The target was sporulation protein YqfC from Bacillales: MRTSLSRRLRQAVANLMEIPKDAILDLPRITIIGGLQLYVENHKGIVEFTDHRLRLALNQGEMIILGKHLVVKSIFSKEILIEGEIDGIQYVH

The starting nanobody, numbered sequentially along its chain, was: QVQLQESGGGLVQPGGSLRLSCAASGSVSSILGMGWYRQPPGKQREWVATITRDGSIDYADSVKGRFAISRDNAKNTVYLQMNDLKPEDTAVYYCNAVMRTGASWGQGTQVTVSS

The two are predicted to dock like this:
């Protein structure tokens, strides 16, 4: 119900890829702001979290965020906002 | 630092119920959210349920309607009420707590559902 620029962009990508709009709203999504903030939507929980590594469960597989001085700025049930130096993002099937 | 102590696991027949507890101690005011995870035999750890400091709750699809997460702030304890248990619910259940700088995990408690 938040109508943000990010949501509209995701909906446009779904149309080009012929993905149903409802399905793409449920996919895990990552937004990186300047390499200093990382926002993850629709993750399935935190497997591991240290100052250099955040491992998130996904619907399929895991996402690993590598960095330095990682801290949580905000957390909701399926959403997390991380601050720190973001060095990399890996998907593990 | 936050320390977590799980309890309440055991052996139960299909259709039965168990309530798991996760007592938090230490810097409990730093906890932003707590959750339950499980590791079935021979499988990867999977998320079960989350409760955030503001009271938001979510569940994995496989447990919705059967499991209920709750919190007692006076005891710094989070519970997982597990109803209508099935053999596929057999796992080691872990509690975690997420802070600004990391997460803490409990030692795990075994839940076995067998006829």
């Amino acid at each position: 119900m938040r109508t943000s620029l990010s949501r509209r962009l995701r909906q446009a990508v779904a149309n080009l890829m012929e993905i149903p709009k409802d399905a793409i709203l449920d996919l895990p999504r990552i937004t990186i702001i300047g390499g200093l903030q990382l926002y993850v939507e629709n993750h399935k929980g935190i497997v591991e979290f240290t100052d250099h590594r955040l491992r998130l469960a996904l619907n399929q597989g895991e996402m690993i965020i590598l960095g330095k001085h990682l801290v949580v700025k905000s957390i909701f049930s399926k959403e997390i906002l991380i601050e720190g130096e973001i060095d990399g993002i890996q998907y593990v099937h | 630092q936050v320390q977590l102590q799980e309890s309440g696991g055991g052996l139960v027949q299909p259709g039965g119920s168990l309530r798991l507890s996760c007592a938090a101690s230490g810097s409990v005011s730093s906890i932003l959210g707590m959750g339950w995870y499980r590791q079935p035999p021979g499988k990867q750890r999977e998320w079960v349920a989350t409760i955030t400091r503001d009271g938001s709750i979510d569940y994995a699809d496989s447990v919705k309607g059967r499991f209920a997460i709750s919190r007692d702030n006076a005891k710094n304890t989070v519970y997982l009420q597990m109803n209508d248990l099935k053999p596929e619910d057999t796992a080691v259940y872990y509690c975690n707590a997420v802070m600004r700088t990391g997460a803490s995990w409990g030692q795990g408690t075994q839940v076995t559902v067998s006829s």

All structures and binding outcomes here came from computation, and none was measured.

The first mutant, Asn96→Lys in the binder's CDR3, weakened the modelled interaction. Asn96 had hydrogen-bonded to the backbone of target Ile46, whereas the lysine mutant could not be placed reliably. A long, charged side chain may have been hard to accommodate against that backbone.

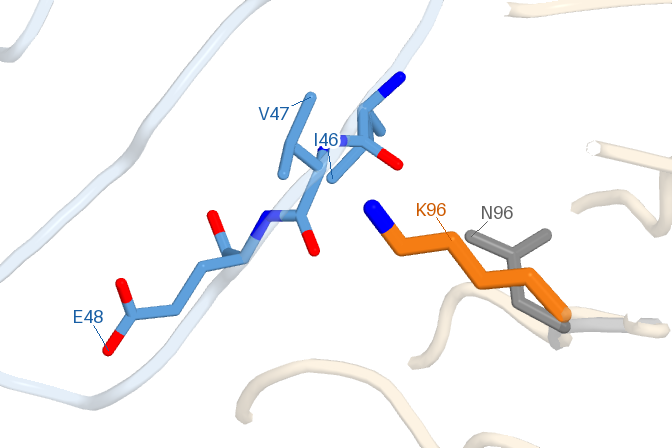
Asn96→Lys overlaid on the earlier pose near target Ile46, Val47 and Glu48, with the old side chain gray, the new one orange and target residues blue. Each close-up shows one of several predicted models, with close polar atoms joined by dashes; only those that persist from model to model count as bonds in the text.

Arg100→Lys, also in CDR3, left predicted affinity about level. Lysine gave up arginine's side-chain hydrogen bond to the backbone of target Val72, but rested against target Val71 and kept the main-chain bond to Val72. The starting design remained the current lead.

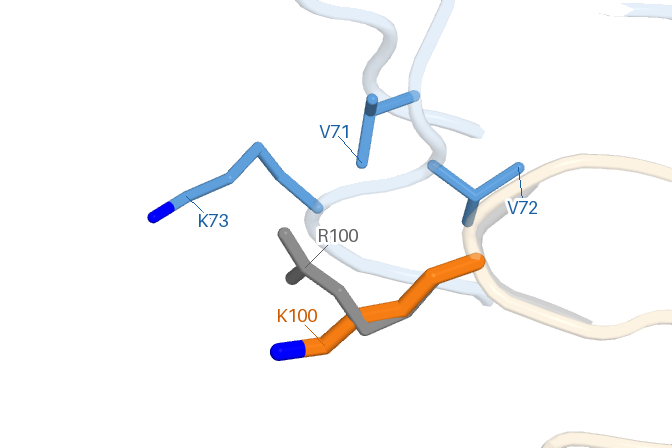
Arg100→Lys beside target Val71, Val72 and Lys73.

With Ala103→Ile in CDR3, the prediction hardly moved. Isoleucine packed against target Ile46 and Phe49, but alanine's backbone hydrogen bond to Phe49 disappeared. The gain and loss may have cancelled.

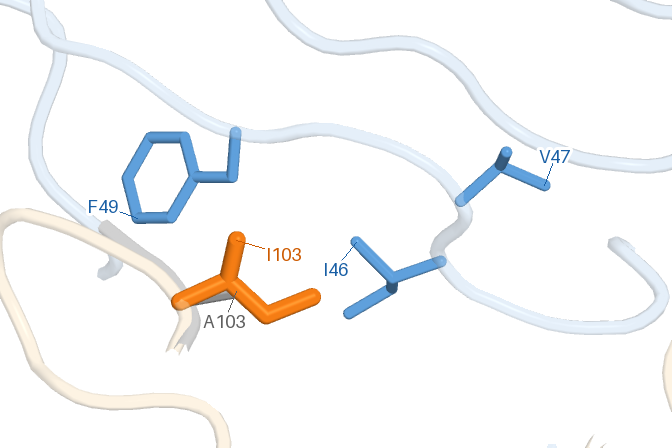
Ala103→Ile with target Ile46, Val47 and Phe49.

Val98→Asp was predicted to impair binding. This CDR3 valine had nestled against target Ile46, Phe49 and Ile75, and the mutant had no dependable pose. Burying a carboxylate among such hydrophobic groups would cost it its water with little in return, a likely explanation.

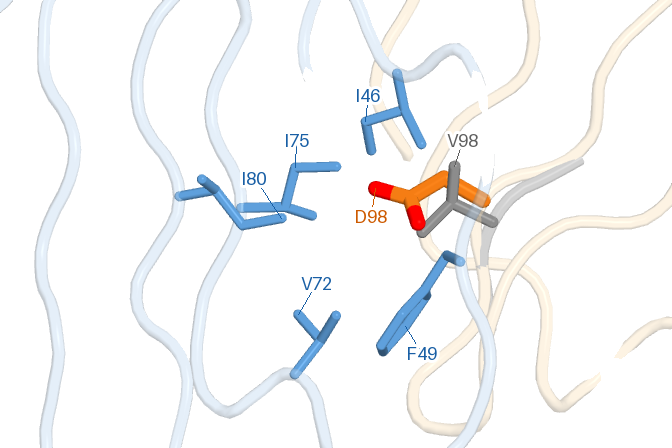
Val98→Asp overlaid on the earlier pose among target Ile46, Phe49, Val72, Ile75 and Ile80.

Asn96→Phe ranked about the same as the current lead. Phenylalanine's side chain could not reproduce the hydrogen bond to target Ile46, so that bond may have been dispensable, although an uncertain pose left this in doubt.

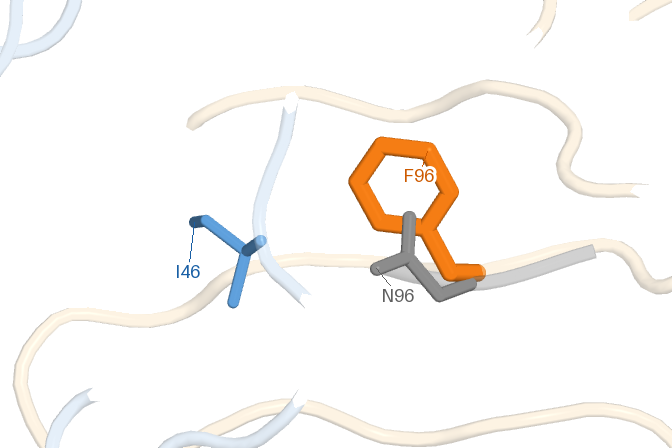
Asn96→Phe next to target Ile46.

The CDR3 mutant Arg100→Pro + Gly102→Asn + Ala103→Pro came out behind in the prediction, with no reliable pose. Binder residues 100 and 103 had formed main-chain hydrogen bonds with target Val72 and Phe49 respectively, while Gly102 only grazed Phe49. Proline lacks a backbone NH and restricts the chain, so it may have disrupted this pairing, but no single substitution could be blamed.

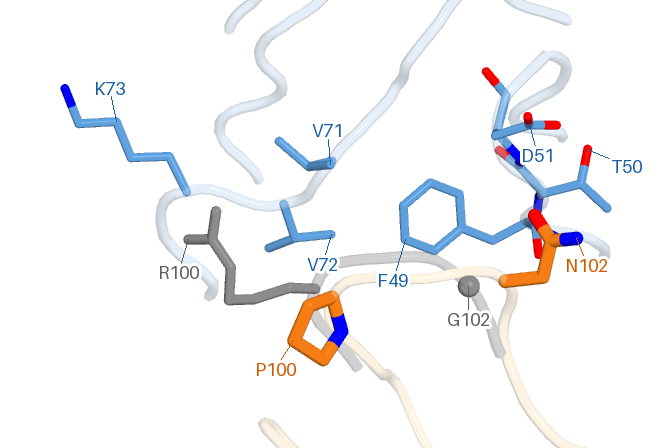
Arg100→Pro and Gly102→Asn overlaid on the earlier pose near target Phe49, Thr50, Val71 and Val72.

Arg53→Ser in CDR2 made no real difference to predicted binding. Neither residue touched the target consistently. Elsewhere, binder Val98 lost its packing on target Ile75, and binder Trp105 its hydrogen bond to the target Val47 backbone, without evident cost.

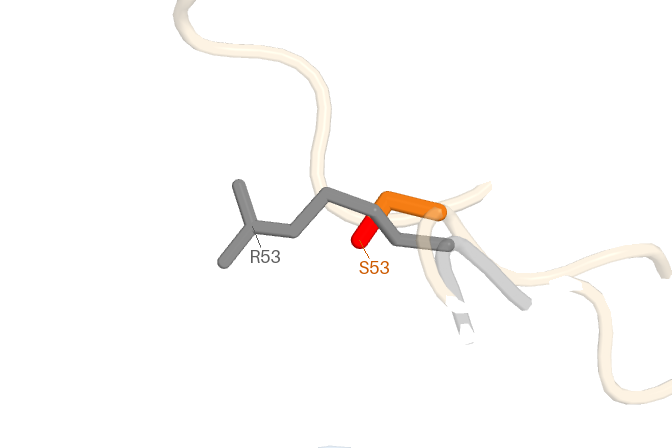
Arg53→Ser, with no target residue near enough to draw.

Predicted affinity rose with Ala103→Leu, which became the current lead. Leucine kept the backbone hydrogen bond to target Phe49 and added packing against Ile46, Glu48 and Phe49. Isoleucine branches right beside the main chain, whereas leucine branches one carbon farther out, which may have let it cover the hydrophobic surface without disturbing the bond.

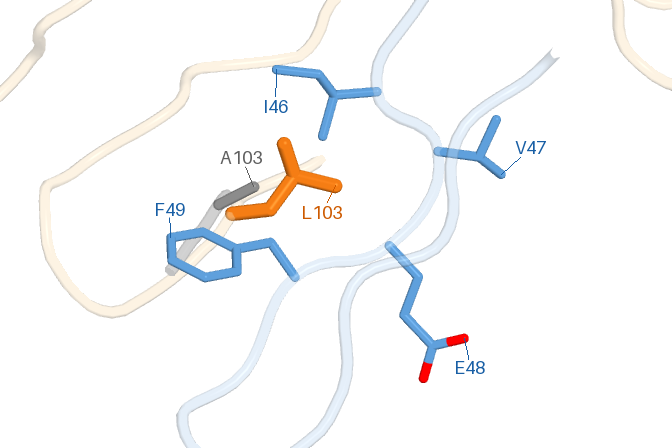
Ala103→Leu against target Ile46, Val47, Glu48 and Phe49.

Asp58→Gln in CDR2 made the modelled interaction much weaker. Aspartate had lain against target Ser77 and Lys78, forming a salt bridge with the lysine. Glutamine, neutral and longer, yielded no trustworthy pose, so lost charge could not be separated from poor fit.

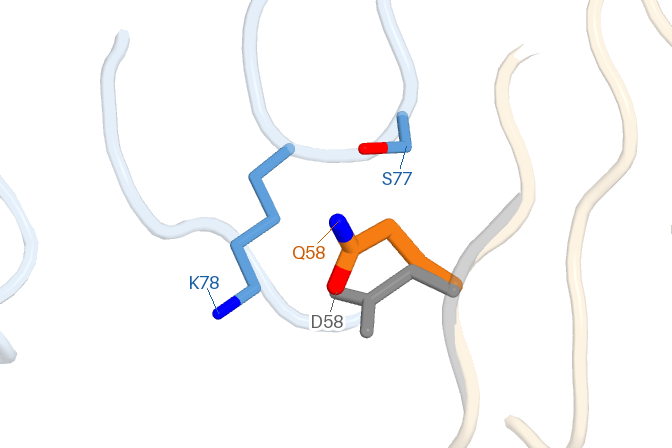
Asp58→Gln overlaid on the earlier pose by target Ser77 and Lys78.

Ile57→Lys + Val98→Ser + Leu103→Asp ranked far worse and could not be positioned with confidence. Ile57, in CDR2, had only brushed target Ser77, but Val98 had packed on target Ile46, and Leu103 on Ile46, Glu48 and Phe49. Making both CDR3 residues polar, with an acid near Glu48, plausibly undid that packing, though the individual effects were unresolved.

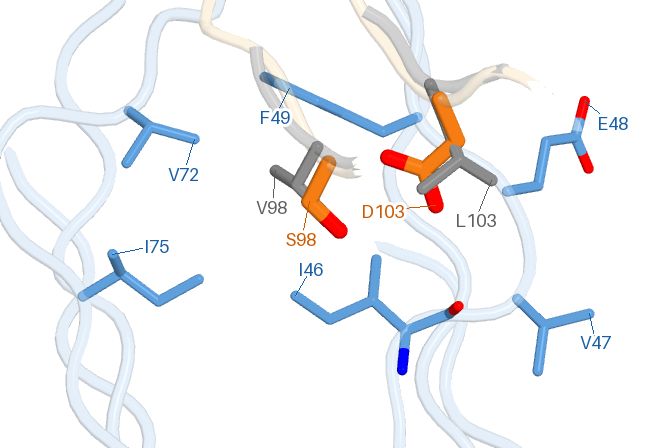
Leu103→Asp and Val98→Ser overlaid on the earlier pose near target Ile46, Glu48, Phe49 and Ile75.

Leu103→Ser alone made predicted affinity fall sharply, again without a settled pose. Small, polar serine was presumably unable to replace leucine's cover of target Ile46 and Phe49, supporting a preference for a nonpolar side chain here.

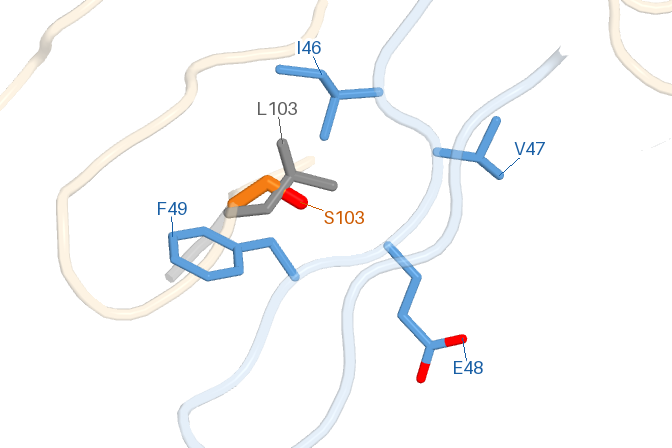
Leu103→Ser overlaid on the earlier pose beside target Ile46, Val47, Glu48 and Phe49.

Thr50→Arg + Ser56→Ala + Arg100→Gly finished level with the current lead in the prediction. In CDR2, Arg50 hydrogen-bonded to the backbone of target Ser77, which threonine had hardly reached, and Ala56 packed on Ser77 as serine had. Gly100 kept only the main-chain bond to target Val72. Binder Trp47 traded packing on target Gly45 for a bond to the Lys44 backbone, and binder Thr52 left target Phe76. These changes may have offset one another, and none was kept.

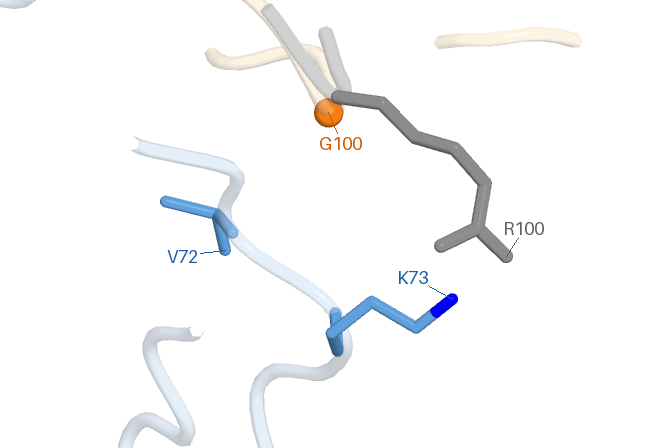
Arg100→Gly beside target Val72 and Lys73.

Arg100→Ile weakened the modelled interaction. Like lysine earlier, isoleucine lost the side-chain bond to target Val72, kept the main-chain one and packed on Val71, while binder Val98 gained contact with target Phe49. The contacts did not explain why it fared worse.

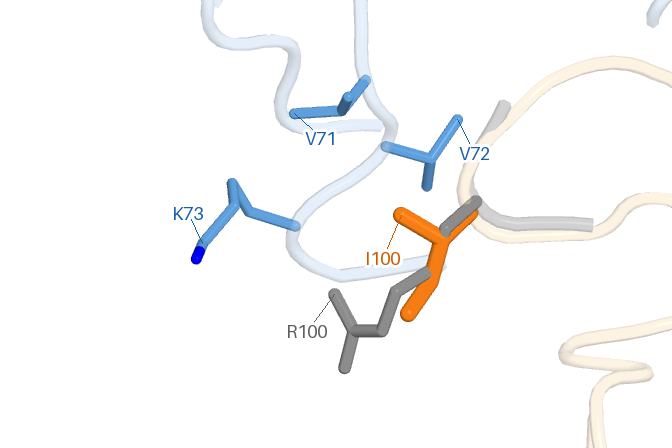
Arg100→Ile with target Val71, Val72 and Lys73.

Gly102→Arg in CDR3 was predicted to improve binding and joined Leu103 in the current lead. Arginine, like glycine, only skimmed target Phe49, so no new contact accounted for the gain. Replacing a flexible glycine might have steadied the loop.

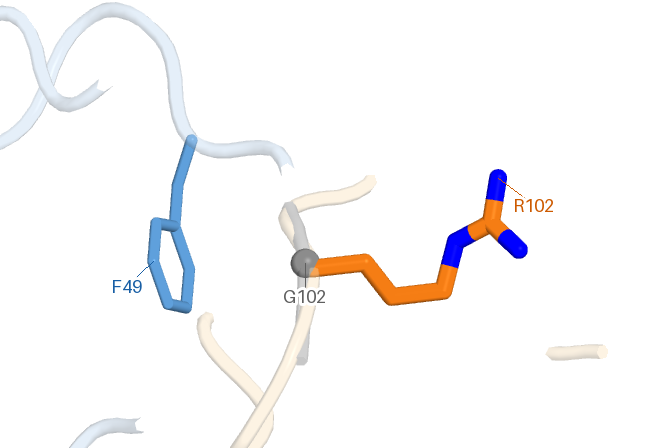
Gly102→Arg near target Phe49.

Gly33→Gln in CDR1 came out ahead in the prediction and was carried forward. Glycine had made no lasting contact, whereas glutamine packed against target Ile75, as its methylene groups allow despite its polar tip. Binder Trp47 also gained packing on target Lys78, Asp58 a hydrogen bond to target Ser77, and Leu103 packing on target Val47, suggesting a closer fit across the interface.

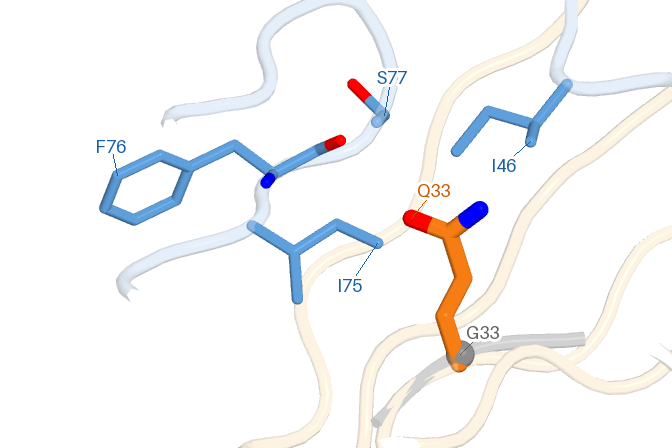
Gly33→Gln with target Ile46, Ile75, Phe76 and Ser77.

The modelled interaction grew stronger with Met34→Val + Arg53→Lys + Ser56→His, which became the current lead. Position 34 in CDR1 and position 53 in CDR2 had no persistent target contact before or after. Ser56 had none in the preceding lead either, but histidine packed on target Phe76, and binder Thr101 gained packing on target Val71. The meeting of two aromatic rings was a plausible contributor, although histidine was never tested alone.

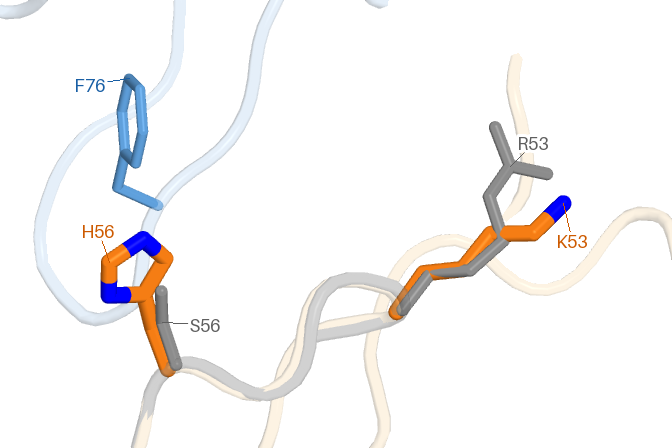
Ser56→His and Arg53→Lys, shown with target Phe76.

Asp58→Gly left predicted affinity essentially unchanged and was not adopted. The salt bridge to target Lys78, the hydrogen bond to Ser77 and the packing on both gave way to a faint touch on Ser77, while binder Lys64 came near the like-charged Lys78. The salt bridge therefore seemed dispensable in this lead. Glutamine's earlier penalty may have reflected its bulk, or the different lead in which it was tried.

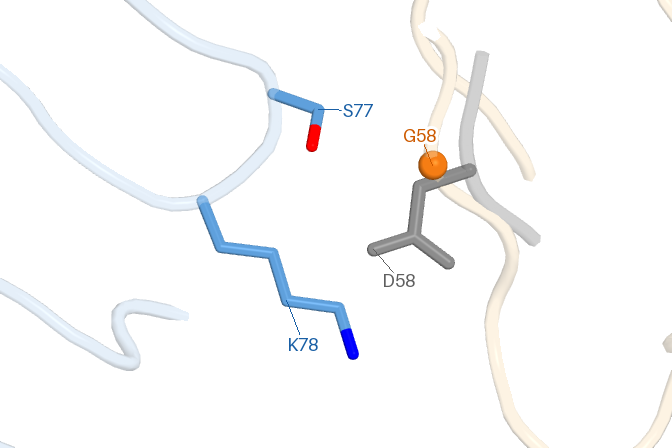
Asp58→Gly by target Ser77 and Lys78.

The best design overall carried Gly33→Gln + Met34→Val + Arg53→Lys + Ser56→His + Gly102→Arg + Ala103→Leu. It ranked far better than the start in the prediction, with a confidently modelled interface.

Its sequence was: QVQLQESGGGLVQPGGSLRLSCAASGSVSSILQVGWYRQPPGKQREWVATITKDGHIDYADSVKGRFAISRDNAKNTVYLQMNDLKPEDTAVYYCNAVMRTRLSWGQGTQVTVSS

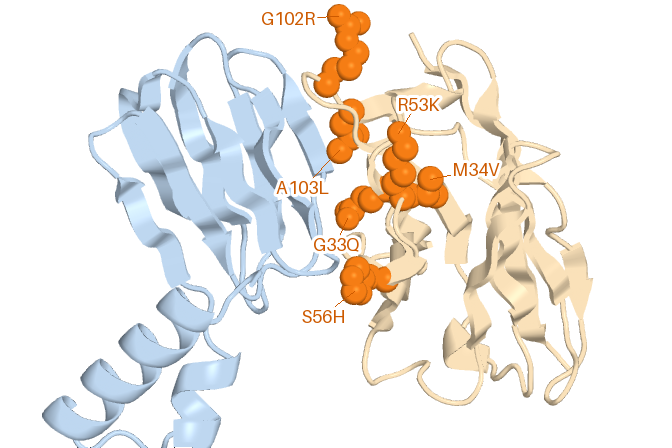
The whole final complex, with the target pale blue, the binder pale orange and side chains that differ from the start as orange spheres.

Taken together, the predictions favored a binder that covered the target's hydrophobic Ile46, Phe49 and Ile75 while hydrogen-bonding to its exposed backbone. Binder position 103 did best with leucine, which combined packing with a main-chain bond to Phe49, and position 98 suited a nonpolar residue such as valine. Position 100 bonded to target Val72 through its main chain, with arginine or lysine both acceptable. Around this core, binder Tyr37 and Asn96 bonded to the backbone of target Ile46 and Trp105 to that of Val47, while Trp47 packed on target Lys44 and Lys78, and Leu32 on target Val72.

The models also favored glutamine at binder position 33, reaching target Ile75, and arginine at 102, for reasons that stayed unclear. Histidine at 56, against target Phe76, had support only as part of a combination. Position 58, facing target Ser77 and Lys78, accepted the short aspartate or glycine. The predictions argued against polar or acidic residues at 98 and 103, lysine at 96, glutamine at 58, isoleucine at 100 and, more tentatively, prolines where CDR3 paired with the target's backbone.